# Side-chain changes in a nanobody against a Halomonas DUF1566 protein

The target is a DUF1566 domain-containing protein from Halomonas: MTYIACWLSTLAVAVTLTTSASGDLIPQGEWVIDTDQSLVWQRCSRGQTYTDERCAGTAKQVSFLEAQAEARAQQSQQCPWRLPRFHELSALLLPDRSEQGLALDTFAFPDTPPGWYWNQASAGGHSQQDCFVDFEGMGRTRCNMGGAFHLRLVMPLSALDQCIPPAGATAP

The starting binder is a nanobody (VHH): QVQLQESGGGLVQPGGSLRLSCAASGSISDFTFSGWYRQPPGKQREWVATIWRNGSIYYADSVKGRFAISRDNAKNTVYLQMNDLKPEDTAVYYCNALRGGKISWGQGTQVTVSS

Predicted complex (target, then binder):
Amino acid sequence: MTYIACWLSTLAVAVTLTTSASGDLIPQGEWVIDTDQSLVWQRCSRGQTYTDERCAGTAKQVSFLEAQAEARAQQSQQCPWRLPRFHELSALLLPDRSEQGLALDTFAFPDTPPGWYWNQASAGGHSQQDCFVDFEGMGRTRCNMGGAFHLRLVMPLSALDQCIPPAGATAP
Amino acid sequence: QVQLQESGGGLVQPGGSLRLSCAASGSISDFTFSGWYRQPPGKQREWVATIWRNGSIYYADSVKGRFAISRDNAKNTVYLQMNDLKPEDTAVYYCNALRGGKISWGQGTQVTVSS
């Protein structure tokens, strides 16, 4: 009697949902092109260092005055880096999902810390009109608060007419 | 909006070379940047290389020294020369370009490096 070995192929259909946002956020080394808002973001939070598609080190948490000073220190006539507006940060929230414990595109913005982010708060956070974003979990917003927050700088997409990364500045 | 068409993909043995082309429907001298991305099987799309209007060139660390991006303004074509190919370079390769504040993508070309 011949022994018949039947190989049953188990069809494992793994439906992997990619966690990247659609083509709205396009990493370009240490910058992120935000086509939906016509912005360019720094990919890493201030205090971190961009390396090989990651953001190494500890993101700063600073006072509002320090956040303003940091933004001014980073801007030039060619590259008008600034604190984002509240609506610009809140547009980065991913409604109804989180990635790696963050309501943010973690492919575009790797190693983003939990916690609040500064924007151009007109009253330094001491007004119900000053609202802030925290990307932790499913994301949240809160108004009329102060403290030591993170920051991520942004500039208009149109600034790329004169602000272009130096040759080899983002590559080793 | 510019239209982009990739070509030059195919099957190649490890250590081999391929040249990808990205033909544009209009002048590429107006591009703020153009570049290449790839999507390996079952993985997220990843950045490969970018060439900026001022001629600055950047590469992902995984391809540095093996791949070269270039452009030919007369042919309105951006190129990716891929040398010393490895099985991990297997992916669908996409080109893109930023022009007038808008991103355009090609439809992709398959590159397969058989072990």
């Amino acid at each position: 009697m011949t022994y018949i070995a039947c190989w049953l192929s188990t069809l494992a259909v793994a439906v992997t949902l990619t966690t990247s946002a659609s083509g709205d956020l396009i990493p370009q080394g240490e910058w992120v092109i935000d086509t939906d808002q016509s912005l360019v973001w720094q990919r890493c939070s201030r205090g971190q260092t961009y390396t090989d598609e990651r953001c190494a080190g500890t993101a700063k948490q600073v006072s509002f005055l320090e956040a303003q000073a940091e933004a001014r220190a980073q801007q030039s006539q060619q590259c008008p880096w600034r604190l984002p507006r509240f609506h610009e940060l809140s547009a980065l929230l991913l409604p109804d999902r989180s990635e790696q414990g963050l309501a943010l595109d973690t492919f575009a913005f790797p190693d983003t810390p939990p916690g609040w982010y500064w924007n151009q708060a007109s009253a330094g956070g001491h007004s119900q009109q000053d609202c802030f974003v925290d990307f932790e979990g499913m994301g949240r917003t809160r108004c009329n608060m102060g403290g030591a927050f993170h920051l991520r700088l942004v500039m208009p997409l149109s600034a790329l007419d004169q602000c272009i990364p130096p040759a080899g500045a983002t590559a080793p | 909006q510019v239209q982009l068409q990739e070509s030059g993909g195919g099957l190649v043995q490890p250590g081999g070379s391929l040249r990808l082309s990205c033909a544009a429907s209009g002048s590429i001298s107006d591009f703020t940047f153009s570049g290449w991305y790839r999507q390996p099987p079952g993985k997220q799309r990843e950045w490969v290389a970018t060439i900026w209007r001022n001629g600055s060139i950047y590469y992902a660390d995984s391809v540095k020294g093996r791949f070269a991006i270039s452009r030919d303004n007369a042919k309105n074509t951006v190129y990716l020369q891929m040398n010393d190919l490895k099985p991990e370079d297997t992916a669908v390769y996409y080109c893109n370009a930023l022009r007038g504040g808008k991103i355009s993508w090609g439809q992709g070309t398959q590159v397969t490096v058989s072990s």

The site includes target strand residues Ile26, Gln28, Trp31 and Ile33, a helix bearing Leu157 and Leu160, and a proline-rich tail from Ile164 onward. At the start, the binder's CDR2 lies along the tail, all three CDR loops reach the helix, and framework residues help cover the strands. Numbering is sequential along each chain and follows no antibody scheme.

All structures and binding effects here are computed, not measured.

## Trial 1: Leucine in place of Gly101

Does leucine in place of the binder's Gly101 weaken or strengthen its association with the target?

Prediction: It strengthens it. Glycine at this CDR3 position only grazes the target's Leu157, whereas leucine rests against both Leu157 and Ser158. The added side chain probably helps by covering nonpolar surface on the helix. This variant becomes the running best, the base for further changes.

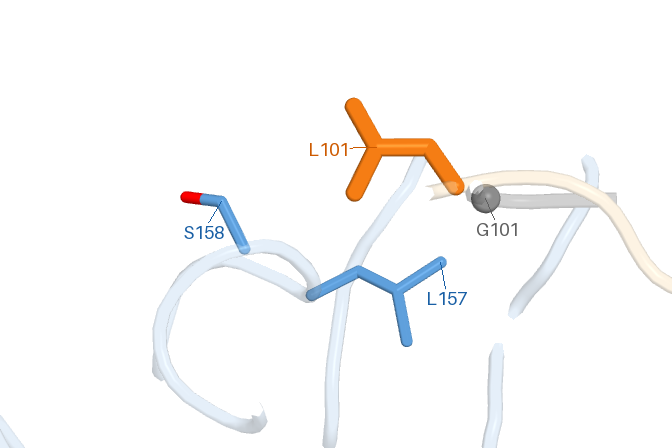
Leucine (orange) in place of the binder's Gly101 (gray), with target residues Leu157 and Ser158 in blue. Dashes in these pictures mark polar contacts in a single prediction; the text follows the consensus of the predictions, so the two can differ.

## Trial 2: Isoleucine in place of Thr50

With isoleucine in place of Thr50, does the binder hold the target more tightly?

Prediction: Seemingly not; its grip loosens. This CDR2 threonine both touches and hydrogen-bonds to the target's Gln28. Isoleucine keeps the contact but has no hydroxyl to offer the amide, a plausible cause of the loss. A backbone hydrogen bond between binder Ile57 and target Ala169 also disappears. Thr50 stays.

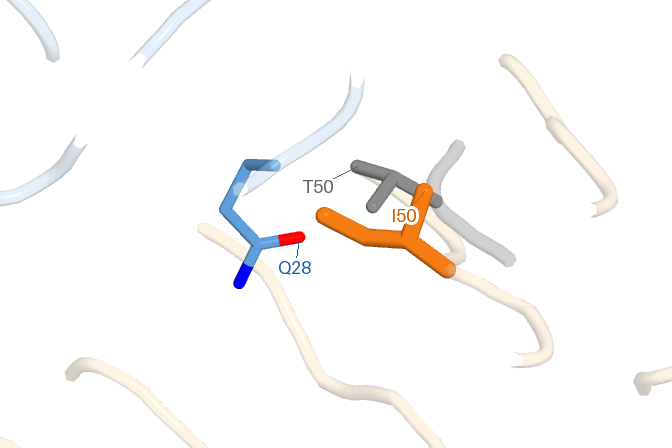
Isoleucine in place of the binder's Thr50, with target Gln28.

## Trial 3: Phenylalanine in place of Ile103

Should I expect phenylalanine in place of the binder's Ile103 to leave binding intact, or change it?

Prediction: Change it, for the better. Both side chains reach from CDR3 to the target's Ile26 and Thr35, and the broader ring may cover them more fully. Binder Tyr37 also picks up target Phe107, though it loses its hydrogen bond to target Gln28. Phe103 is carried forward.

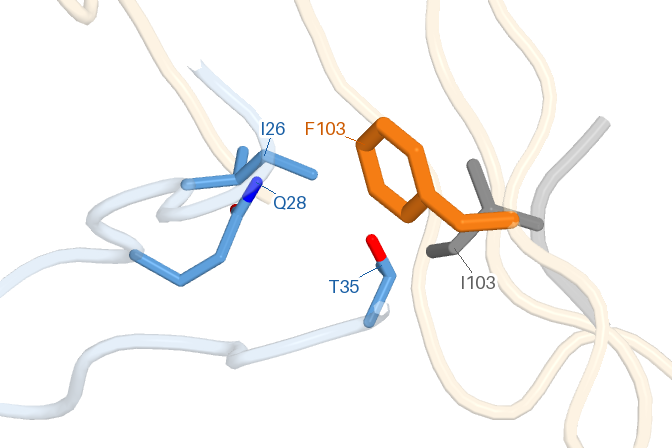
Phenylalanine in place of the binder's Ile103, with target Ile26, Gln28 and Thr35.

## Trial 4: Tyrosine in place of Thr50

I'm deciding whether to order the binder with tyrosine in place of Thr50. Does it bind better or worse than the running best?

Prediction: Much worse; binding drops sharply. Tyrosine presses against the target's Ile26 and Gln28 without threonine's hydrogen bond to Gln28. The binder shifts, and its Tyr37 loses a hydrogen bond to the backbone of target Pro27. The ring seems too bulky here, and a new hydrogen bond from binder Trp52 to Gln28 does not compensate. Thr50 stays.

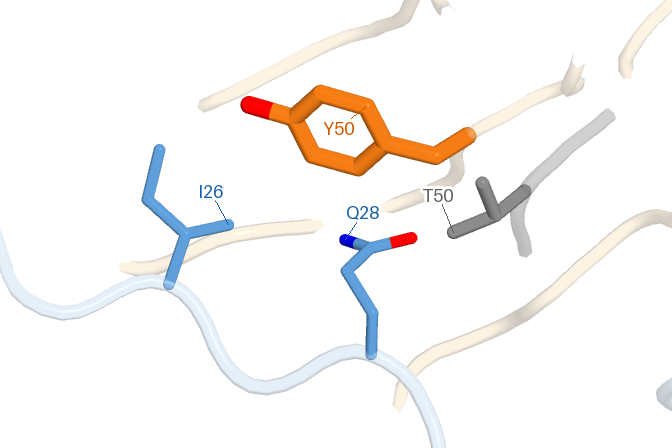
Tyrosine in place of the binder's Thr50, with target Ile26 and Gln28.

## Trial 5: Leucine in place of Ile57

Would swapping the running best for a variant with leucine in place of Ile57 improve our hit?

Prediction: No, it's a lateral change. This CDR2 isoleucine brushes the target's Ala169, and leucine meets target Ala171 just as lightly. Similar side chains at the rim probably have little to gain or lose. Ile57 remains.

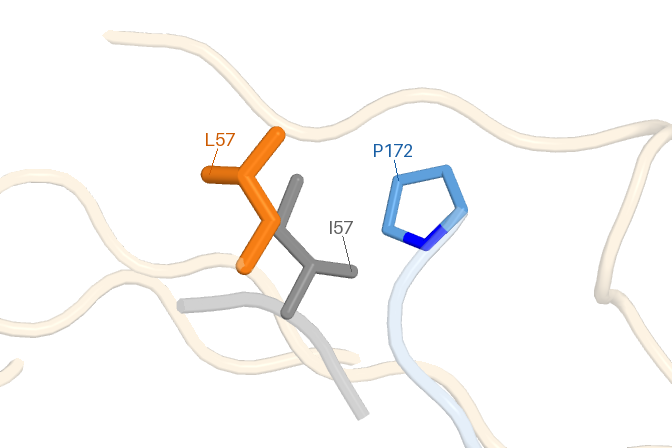
Leucine in place of the binder's Ile57, with target Pro172.

## Trial 6: Phenylalanine in place of Tyr58

Does phenylalanine in place of the binder's Tyr58 weaken or strengthen the association?

Prediction: It weakens it greatly. This CDR2 tyrosine lies against the target's Pro165 and Ala169 and hydrogen-bonds to the backbone of Pro166. Phenylalanine, lacking the hydroxyl, keeps only Pro165, and binder Arg53 loses touch with target Ile164. In the present pose, the hydroxyl may help pin down the tail. Tyr58 is retained.

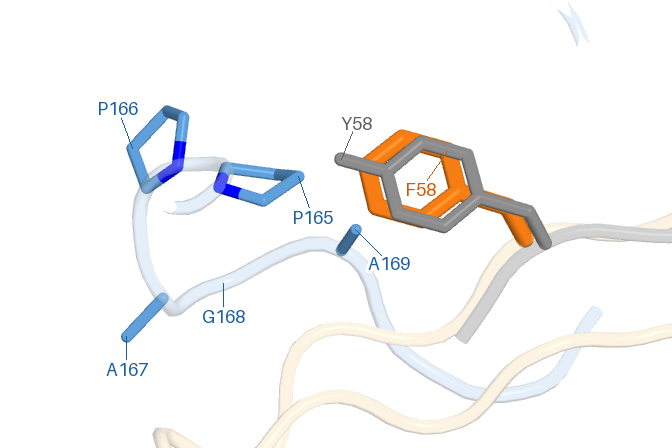
Phenylalanine in place of the binder's Tyr58, with target residues Pro165 through Ala169.

## Trial 7: Tyrosine in place of Trp52

With tyrosine in place of Trp52, does the binder hold on more tightly?

Prediction: Seemingly yes. The CDR2 tryptophan touches the target's Trp31, Leu160, Ile164 and Pro165. Tyrosine keeps Ile164 and Pro165 and hydrogen-bonds to target Gln28, while binder Thr50 gives up its own bond to that residue. The binder resettles, bringing its Phe33 onto target Leu160 and its Trp47 onto Gln28. A smaller ring with a polar tip apparently suits this spot between amide and nonpolar tail. Tyr52 joins the running best.

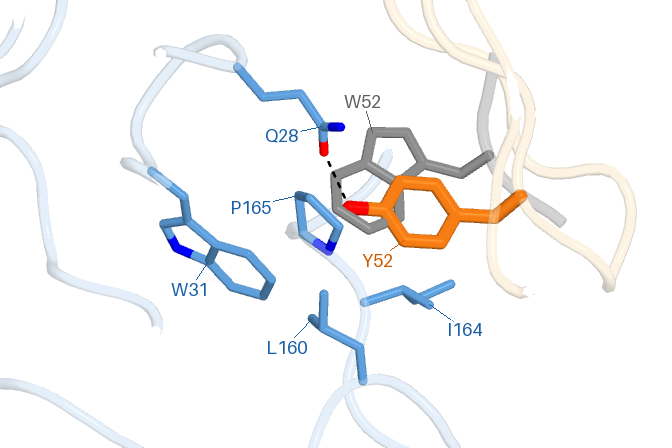
Tyrosine in place of the binder's Trp52, with target Gln28, Trp31, Leu160, Ile164 and Pro165.

## Trial 8: Tyrosine in place of Phe33

Should I expect tyrosine in place of the binder's Phe33 to leave binding intact, or change it?

Prediction: Change it, much for the worse. This CDR1 phenylalanine bridges the target's Ile33 and Leu160. Tyrosine holds only Leu160, and the binder moves. A hydroxyl is probably hard to accommodate between hydrocarbon side chains that cannot hydrogen-bond to it. Phe33 stays.

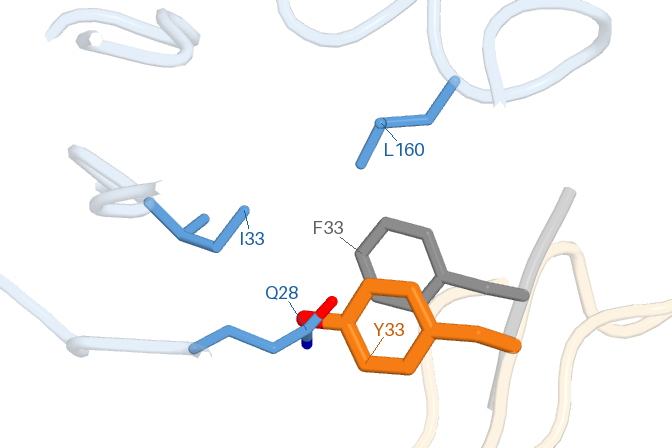
Tyrosine in place of the binder's Phe33, with target Gln28, Ile33 and Leu160.

## Trial 9: Tryptophan in place of Tyr58

If I order the binder with tryptophan in place of Tyr58, does it bind better or worse than the running best?

Prediction: Neither, it's about the same. Tryptophan gives up tyrosine's hydrogen bond to the backbone of target Pro165, but still touches that proline and spreads onto target Gln28, Trp31 and Ala169. The wider contact brings no evident advantage, and Tyr58 remains.

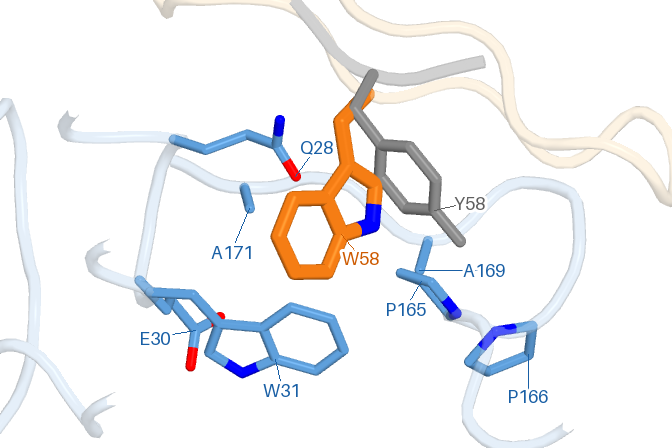
Tryptophan in place of the binder's Tyr58, with target residues including Gln28, Trp31, Pro165 and Ala169.

## Trial 10: Phenylalanine in place of Leu101

Would a binder with phenylalanine in place of Leu101 improve on the running best?

Prediction: No, it's a large setback. Phenylalanine meets the target's Leu157 and Ser158 just as leucine does, so the contacts do not explain the drop. The rigid ring may simply fit the helix less well. Leu101 is kept.

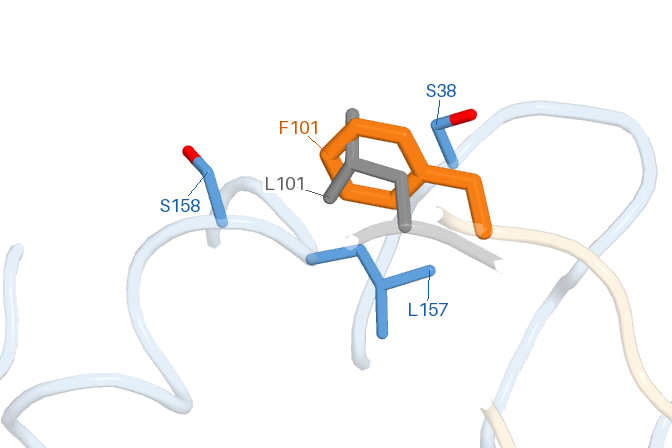
Phenylalanine in place of the binder's Leu101, with target Ser38, Leu157 and Ser158.

## Trial 11: Leucine in place of Tyr58

Does leucine in place of the binder's Tyr58 weaken or strengthen the association?

Prediction: It does neither. Leucine cannot make tyrosine's hydrogen bond to the target backbone, yet it stays against Pro165 and reaches Ala167. With Tyr52 in the binder, nonpolar contact with that proline seems sufficient, even without an aromatic ring. Tyr58 stays.

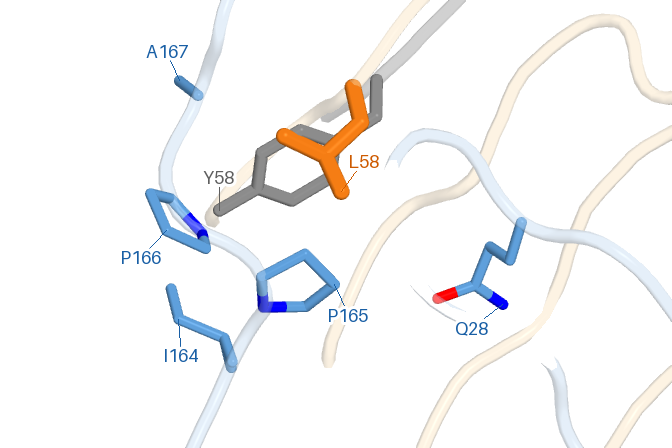
Leucine in place of the binder's Tyr58, with target Gln28 and Ile164 through Ala167.

## Trial 12: Glutamine in place of Gly100

With glutamine in place of Gly100, does the binder hold the target more tightly?

Prediction: Seemingly not; its grip stays similar. Neither residue makes lasting contact with the target from this CDR3 position, so the new amide presumably has no partner there. Gly100 remains.

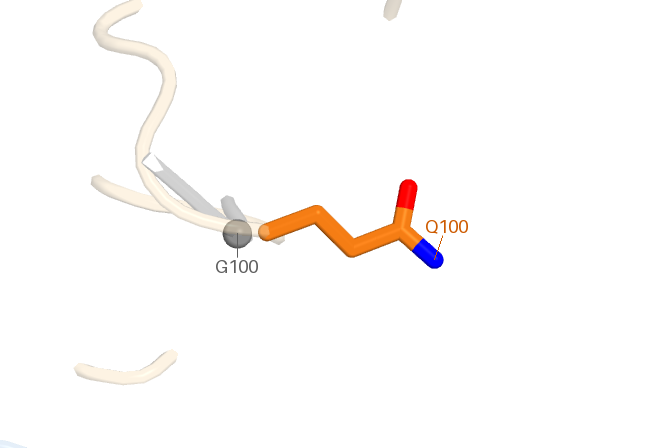
Glutamine in place of the binder's Gly100, with no target residue near enough to draw.

## Trial 13: Phenylalanine in place of Tyr59

Should I expect phenylalanine in place of the binder's Tyr59 to leave binding intact, or change it?

Prediction: Leave it intact. In this comparison the CDR2 tyrosine has no consistent target contact, and phenylalanine only skims the target's Ala171. The hydroxyl appears to matter little at this edge. Tyr59 is retained.

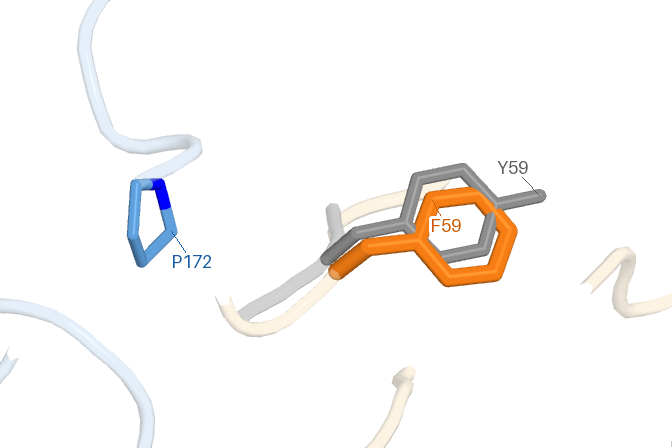
Phenylalanine in place of the binder's Tyr59, with target Pro172.

## Trial 14: Methionine in place of Phe103

I'm considering ordering the binder with methionine in place of Phe103. Does it bind better or worse than the running best?

Prediction: Better; binding improves. Methionine preserves the contacts with target Ile26 and Thr35 and adds Ile33. Its long, flexible side chain may follow this largely nonpolar patch more closely than a flat ring or the shorter isoleucine can. Met103 is adopted.

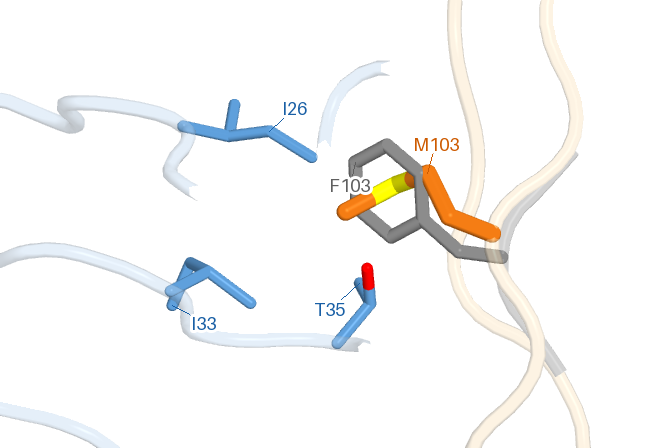
Methionine in place of the binder's Phe103, with target Ile26, Ile33 and Thr35.

## Trial 15: Tryptophan in place of Tyr52

Would putting tryptophan back in place of the binder's Tyr52 improve our hit?

Prediction: No, it's a major setback. Tryptophan regains target Trp31 and Leu160 but loses tyrosine's hydrogen bond to target Gln28, which bonds to binder Tyr37 and Thr50 instead. Binder Phe33 leaves Leu160, and the salt bridge between binder Arg53 and target Asp161 breaks. The larger ring seems to disturb its neighbors' contacts. Tyr52 stays.

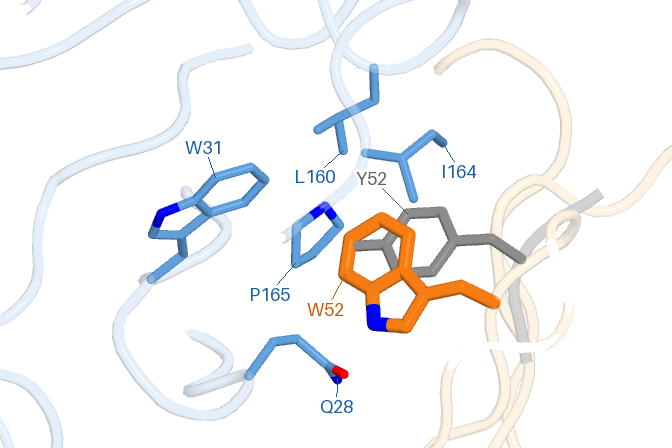
Tryptophan in place of the binder's Tyr52, with target Gln28, Trp31, Leu160, Ile164 and Pro165.

## Trial 16: Phenylalanine in place of Tyr58

In the current running best, does phenylalanine in place of Tyr58 weaken or strengthen the association?

Prediction: It does neither. The hydrogen bond to the backbone of target Pro165 goes, and the ring trades target Ala167 and Gly168 for Ile164 and Pro166 while staying on Pro165. The same change is very costly in trial 6, so the pose that comes with binder Tyr52 may make the hydroxyl dispensable, although position 103 also differs between these trials. Tyr58 remains.

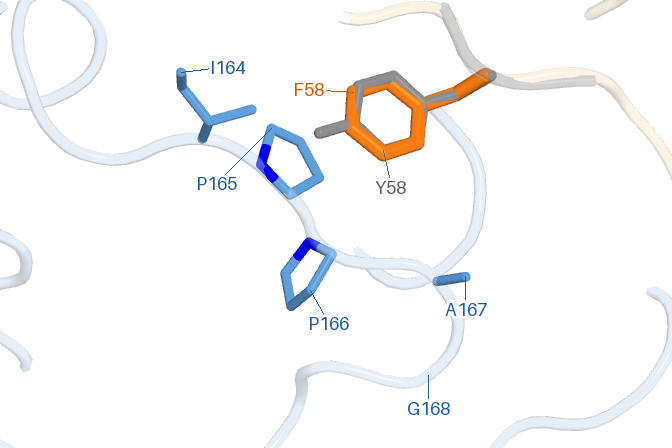
Phenylalanine in place of the binder's Tyr58, with target residues Ile164 through Gly168.

## Which design is best overall?

The design from trial 14 has tyrosine in place of Trp52, leucine in place of Gly101 and methionine in place of Ile103. It is predicted to bind far better than the start, and its interface is modelled with confidence.

Its sequence is: QVQLQESGGGLVQPGGSLRLSCAASGSISDFTFSGWYRQPPGKQREWVATIYRNGSIYYADSVKGRFAISRDNAKNTVYLQMNDLKPEDTAVYYCNALRGLKMSWGQGTQVTVSS

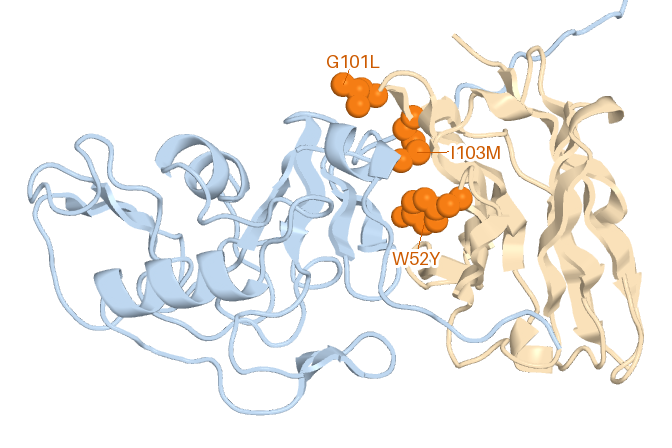
The whole final complex, with the target pale blue, the binder pale orange and the side chains that differ from the start as orange spheres.

## What does this target want from a binder?

The predictions favor well-fitted nonpolar side chains on the strands and helix: flexible Met103 over target Ile26, Ile33 and Thr35, aliphatic Leu101 against target Leu157 and Ser158, and Phe33 between target Ile33 and Leu160.

Around target Gln28 they favor some polarity, with small Thr50 beside a Tyr52 that hydrogen-bonds to the amide and leans on the tail. Binder position 58 covers target Pro165 and accepts several sizable side chains in designs carrying Tyr52, though tyrosine is the safest choice.

In the binder, the predictions argue against isoleucine or tyrosine at 50, tryptophan at 52, tyrosine at 33 and phenylalanine at 101. The changes tried at peripheral positions 57, 59 and 100 offer no predicted gain.